Interviewer: The starting design is a nanobody against a bacterial DUF3303 domain-containing protein, each numbered sequentially along its chain.

Target: MWYISVFDAKESASRSDLNRERAEWVRKNMDKTLKARCRTVKRYEVLGSSPQKIFLVIETDDPAALNLLSVHFGDIWNSVTHPVVDREIAAALEEDHSVIGG

Nanobody: EVQLQASGGGLVQAGGSLRLSCAASGSGFEVLLMAWYRQSPGKERELVAKSADDYTLYADSVKGRFTISNDAAKNTVDLQMNSLKPEDTAVYYCNAFVEDLDSPYLRHYDVWGQGTQVTVSS

The two are predicted to dock like this:
Amino acid sequence: MWYISVFDAKESASRSDLNRERAEWVRKNMDKTLKARCRTVKRYEVLGSSPQKIFLVIETDDPAALNLLSVHFGDIWNSVTHPVVDREIAAALEEDHSVIGG
Amino acid sequence: EVQLQASGGGLVQAGGSLRLSCAASGSGFEVLLMAWYRQSPGKERELVAKSADDYTLYADSVKGRFTISNDAAKNTVDLQMNSLKPEDTAVYYCNAFVEDLDSPYLRHYDVWGQGTQVTVSS
Repeated sequence: MWYISVFDAKESASRSDLNRERAEWVRKNMDKTLKARCRTVKRYEVLGSSPQKIFLVIETDDPAALNLLSVHFGDIWNSVTHPVVDREIAAALEEDHSVIGG
Repeated sequence: EVQLQASGGGLVQAGGSLRLSCAASGSGFEVLLMAWYRQSPGKERELVAKSADDYTLYADSVKGRFTISNDAAKNTVDLQMNSLKPEDTAVYYCNAFVEDLDSPYLRHYDVWGQGTQVTVSS
């Protein structure tokens, strides 16, 4: 299943705080852990954003792995994860009619 | 510099077995994870299986038929493919997710092998 996780750095987070979090991510091998538990992980950093904003696009059958993100980022990021689907609009119309038209 | 060498492909009858093998060689890196992907003509490359330490992950289409195993000391990963079906026909690519030990920031990146053809006849 696909998820989009959105991370917004808090206004209180200094540039030094963000760099320490990045360094800790690398030292803990969090890339390895996330890549092992997820089929796909892609990270997009928003250019020119202040405070910083990051999107993670994740495909996984183990959604508990997404909790690693909130635990690891601590108090300096606000985060939300959205389950998402890739649906053509006509397919969505047909499927939703079968559910609600019942 | 990291290089991946894959072997073990070939032609096999449906219901048969093959074992793919892949080794990472070179210097200045550490292998964090190894995986097998496959690509059929006209399709995108898809994950088959991945292995890191005590964690394994399989595509649903191969679960119960394929087994991935790694040897961290040799930087090798094998894929035992049993009960092969014609739809398993593809070019199989070895992948390694590595850490660059020569980078002051220990950068991570994917390395890909050249691919090996697996053909399953009906």

How does it sit?

Designer: All structures and binding effects here are computed, not measured. CDR2 lies along target residues K35 to R39, where a helix gives way to a strand. CDR1 touches target K32, K35 and A36, and CDR3 meets D31 and K35. Binder D53, D60 and D110 form salt bridges with target K32, R39 and K35, respectively.

Interviewer: What does L57I do in CDR2?

Designer: It is predicted to be helpful, and becomes the incumbent. Leucine touched only target R39, whereas isoleucine also reaches R37 and C38, and binder K50 gains a hydrogen bond to R39's backbone. The branching near the backbone may fit this stretch better.

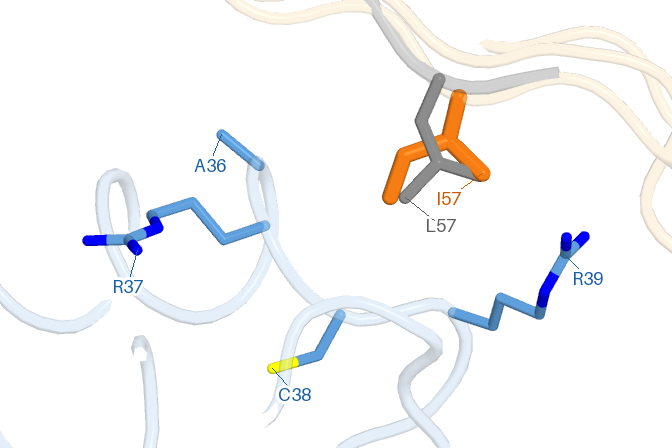
L57I beside target A36 to R39, with the old side chain gray, the new one orange and target residues blue. Here and below, any dashes link polar atoms that lie close in one sampled model; only those that persist from model to model count as bonds in the text.

Interviewer: And K50D with Y55E?

Designer: That is predicted to be very harmful. Binder K50 hydrogen-bonded to the backbone of target K35, C38 and R39, while Y55 rested on A36 and R37. With two acids there, no reliable pose emerges.

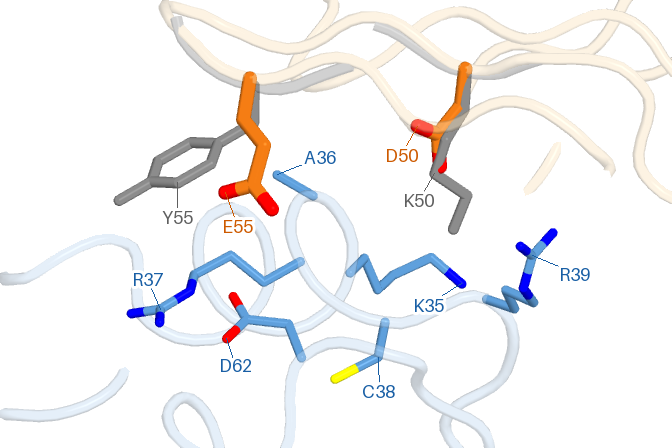
K50D and Y55E overlaid on the earlier pose, near target K35 to R39 and D62.

Interviewer: How about K50Y with I57R?

Designer: The pair is predicted to be severely harmful, with no dependable placement. Tyrosine cannot reproduce lysine's set of backbone bonds, and arginine brings positive charge where isoleucine lay against target R37 and R39. Either could be responsible.

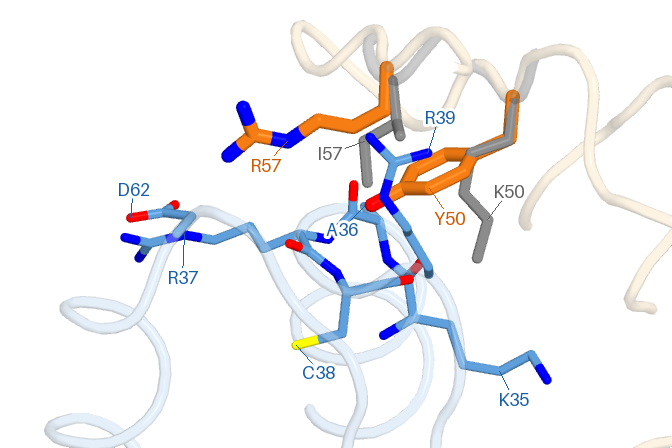
K50Y and I57R overlaid on the earlier pose, near target K35 to R39 and D62.

Interviewer: What about F97W and H108R in CDR3?

Designer: Together they are predicted to be very helpful, and both join the incumbent. The larger ring keeps phenylalanine's contacts with target D31 and K35 and adds K32. Histidine hydrogen-bonded to D31; arginine forms a salt bridge with it, hydrogen-bonds to N29 and lies against V26. This trial cannot divide the credit.

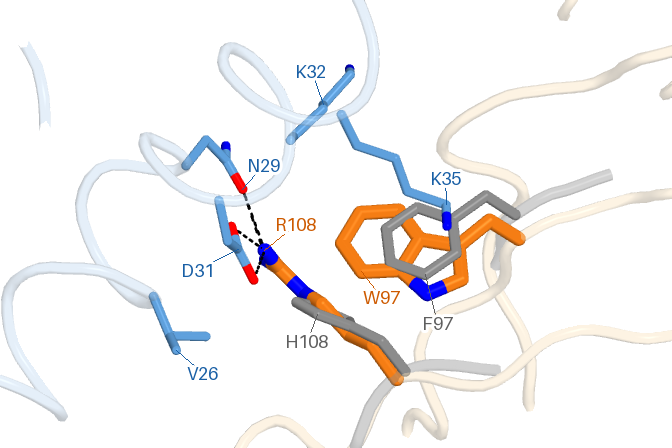
H108R and F97W with target V26, N29, D31, K32 and K35.

Interviewer: Then A59Y with R108K?

Designer: This is predicted to be strongly harmful. Either residue at binder position 59 only grazes target R39. Lysine merely brushes V26 and N29, losing arginine's hydrogen bond and salt bridge. Positive charge alone may be insufficient, though A59Y could contribute.

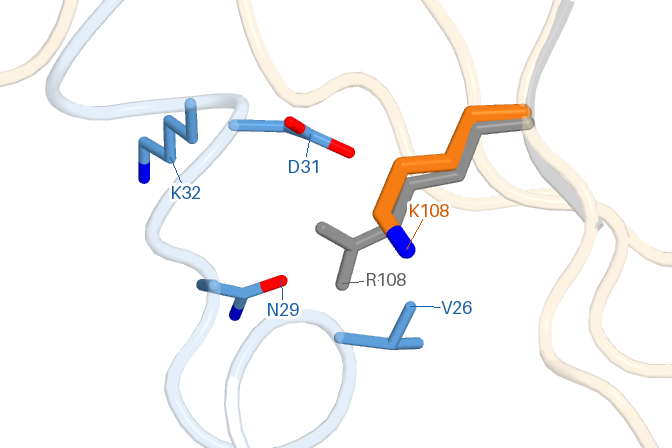
R108K with target V26, N29, D31 and K32.

Interviewer: What does K50L do?

Designer: It is predicted to be very harmful. Leucine has no amino group to bond with the target's backbone, which probably explains why the binder finds no convincing pose.

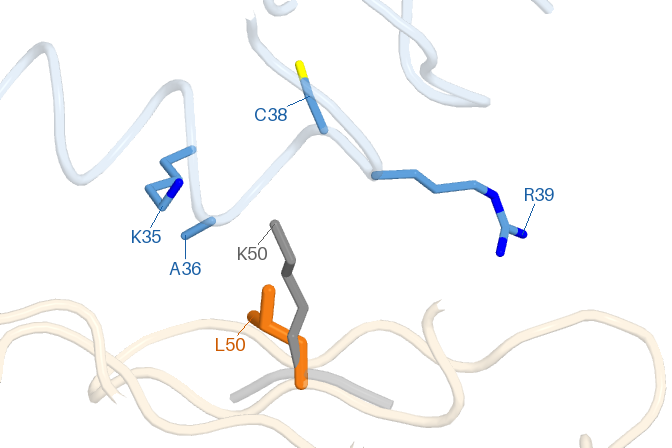
K50L overlaid on the earlier pose, near target K35, A36, C38 and R39.

Interviewer: And R108P with D110Y?

Designer: These swaps are predicted to be highly harmful, leaving the pose uncertain. Binder D110 was by now hardly touching target K35. Proline removes arginine's bonds to N29 and D31 and may distort the loop, making it the likelier cause.

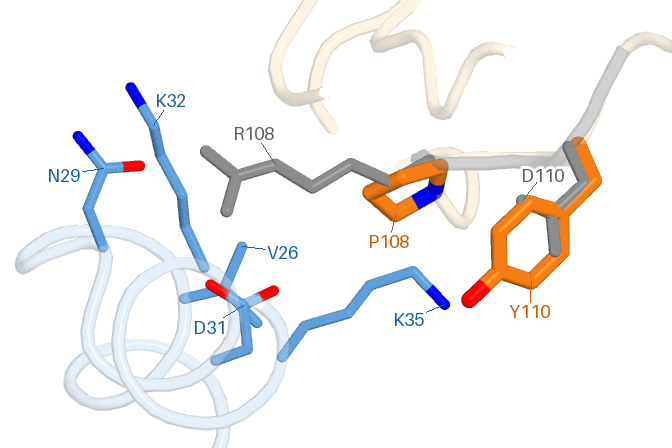
R108P and D110Y overlaid on the earlier pose, near target V26, N29, D31, K32 and K35.

Interviewer: How do L33V and E99G fare?

Designer: They are predicted to be helpful, and both carry forward. In CDR1, valine keeps leucine's contact with target K35 but loses A36. Binder position 99 has no stable contact either way, while binder L106 and R108 lose some packing. The contacts don't explain the gain.

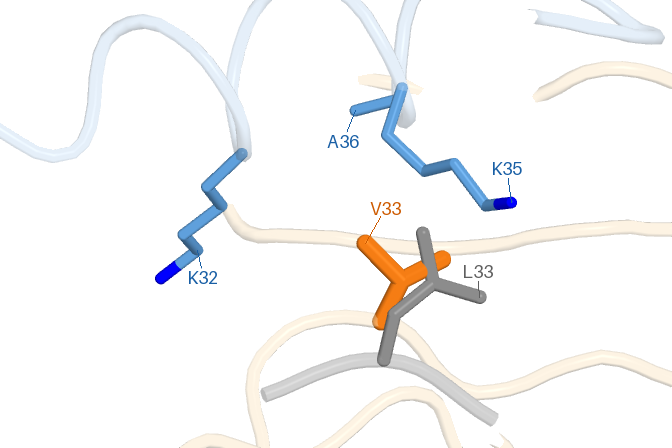
L33V with target K32, K35 and A36.

Interviewer: What about Y105S in CDR3?

Designer: It is predicted to be harmless, about level with the incumbent, which stays. Tyrosine only skimmed target A23 and V26, and serine skims V26, so the ring seems to contribute little.

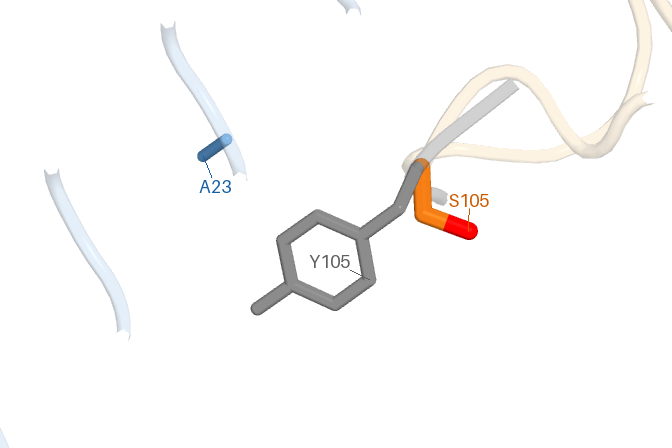
Y105S with target A23.

Interviewer: And Y105A with R108N?

Designer: That combination is predicted to be very harmful. Neither new residue holds a steady contact. Arginine had bonded to target N29, D31 and the backbone of V26. Since serine was tolerated at binder position 105, the short, neutral asparagine is the main suspect.

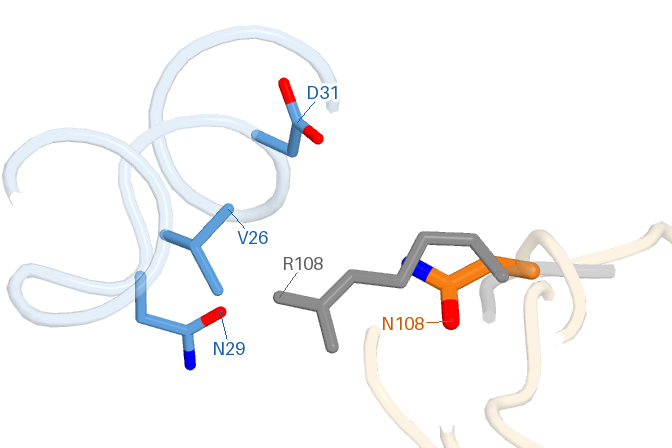
R108N with target V26, N29 and D31.

Interviewer: What happens with K50D alone?

Designer: By itself it is predicted to be severely harmful, with no trustworthy pose. Backbone carbonyl oxygens at a helix end, like those around target K35, generally welcome a positive hydrogen-bond donor. Aspartate offers the opposite.

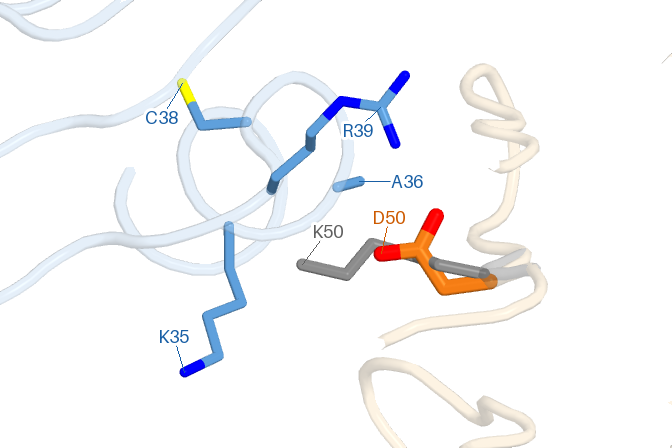
K50D overlaid on the earlier pose, near target K35, A36, C38 and R39.

Interviewer: How about Y55E with R108Y?

Designer: The pairing is predicted to be very harmful, and the binder has no settled placement. It removes both the ring lying on target T33, A36 and R37 and the arginine bonded to V26, N29 and D31, so the blame cannot be assigned.

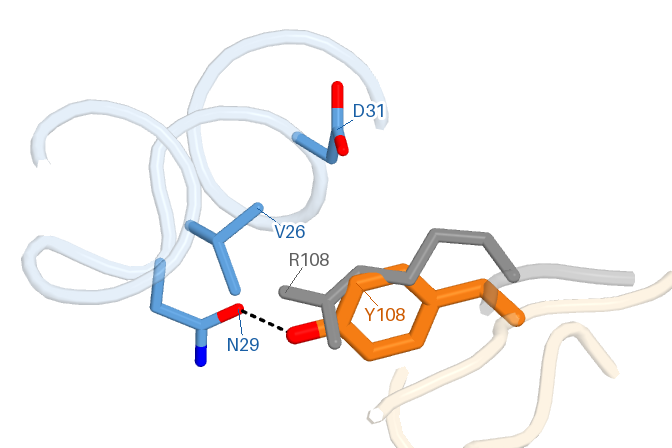
R108Y with target V26, N29 and D31.

Interviewer: And L32N in CDR1?

Designer: That swap is predicted to be harmful. Asparagine still touches target K32, and binder A52 and Y105 even gain packing, so the contacts offer no clear reason. Perhaps leucine better suits the lysine's hydrocarbon stem.

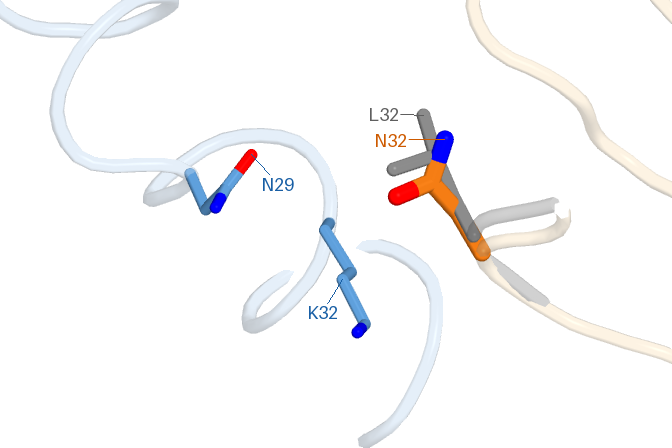
L32N with target N29 and K32.

Interviewer: What if R108H restores the original histidine?

Designer: Going back is predicted to be strongly harmful. Histidine only grazes target N29 and D31, losing arginine's bonds to them and to V26. This isolates binder position 108, and suggests that arginine's reach and charged, multi-donor tip matter.

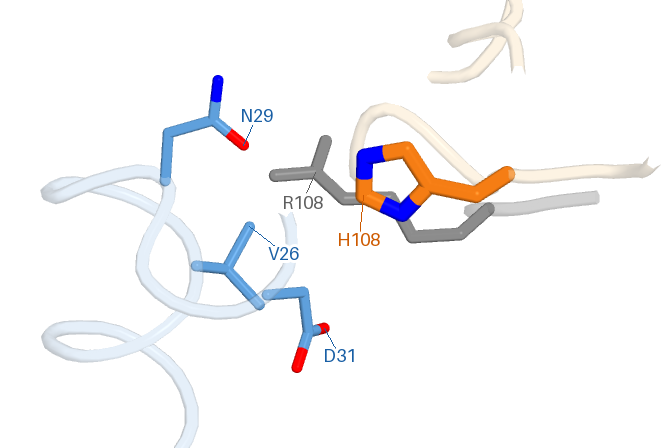
R108H with target V26, N29 and D31.

Interviewer: What do L32I and Y55R do?

Designer: They are predicted to be very harmful. Isoleucine still meets target K32, though binder W97 no longer does, and binder K50 loses its packing on A36. Arginine keeps tyrosine's contacts with A36 and R37 but loses T33, and its charge may repel R37. Neither swap is isolated.

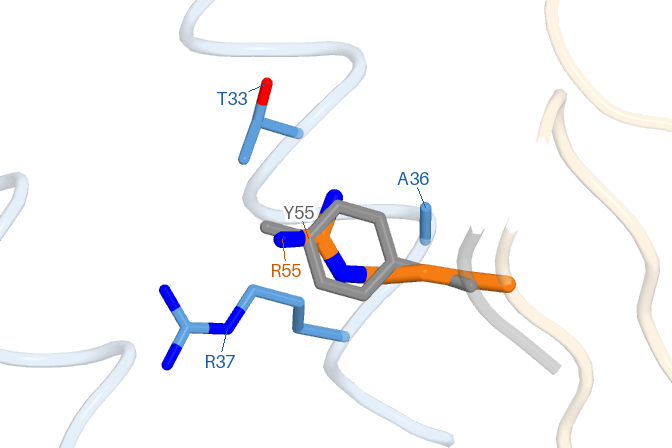
Y55R with target T33, A36 and R37.

Interviewer: And Y55N?

Designer: It is predicted to be harmless, with no real gain, so the incumbent stands. Asparagine keeps only target A36, giving up T33 and R37. The ring therefore appears dispensable.

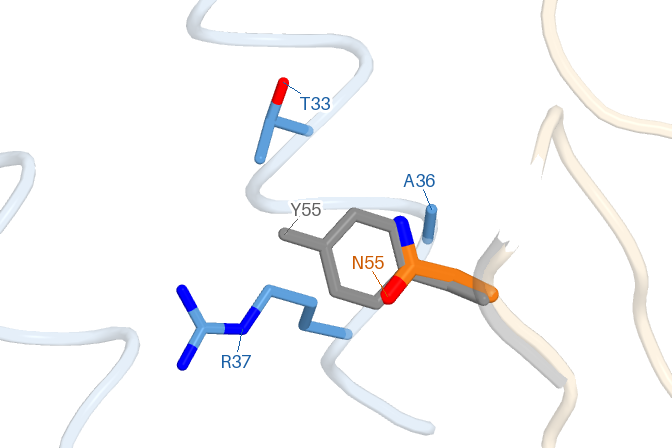
Y55N with target T33, A36 and R37.

Interviewer: How about I57E with W97Q?

Designer: This pair is predicted to be highly harmful, yielding no credible pose. Polar side chains replace the isoleucine on target R37 to R39 and the tryptophan on D31, K32 and K35. Even these charged residues may be better served by nonpolar packing, though the two effects cannot be separated.

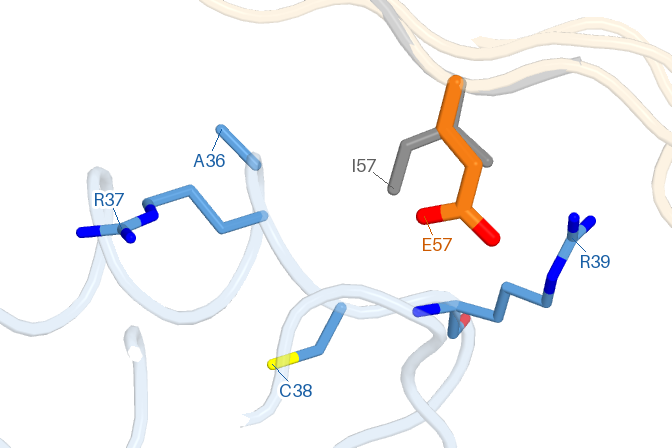
I57E overlaid on the earlier pose, near target A36 to R39.

Interviewer: Which design comes out best overall?

Designer: The one carrying L33V, L57I, F97W, E99G and H108R. It is predicted to be far better than the start, with a confidently modelled interface.

Its sequence is: EVQLQASGGGLVQAGGSLRLSCAASGSGFEVLVMAWYRQSPGKERELVAKSADDYTIYADSVKGRFTISNDAAKNTVDLQMNSLKPEDTAVYYCNAWVGDLDSPYLRRYDVWGQGTQVTVSS

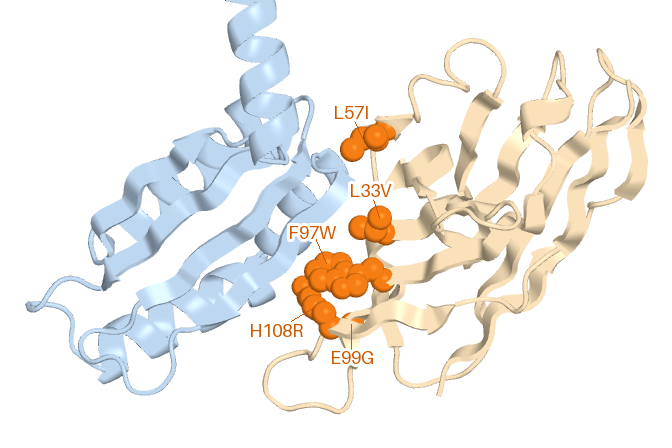
The final complex, with the target pale blue, the binder pale orange and side chains that differ from the start as orange spheres.

Interviewer: So what does this target want from a binder?

Designer: The predictions favor two positive anchors: K50, bonding to the backbone of target K35, C38 and R39, and R108, engaging target V26, N29 and D31. Around them they favor nonpolar packing, with I57 along target R37 to R39, L32 against target K32 and, less certainly, W97 across target D31, K32 and K35. Binder D53 keeps its salt bridge to target K32 and Y58 its backbone bond to R39, though neither was varied.

Binder position 55 tolerates asparagine and 105 serine. The predictions argue against replacing either anchor or putting asparagine at binder position 32. They also discourage charges at binder positions 55 and 57, although those appeared only alongside other swaps.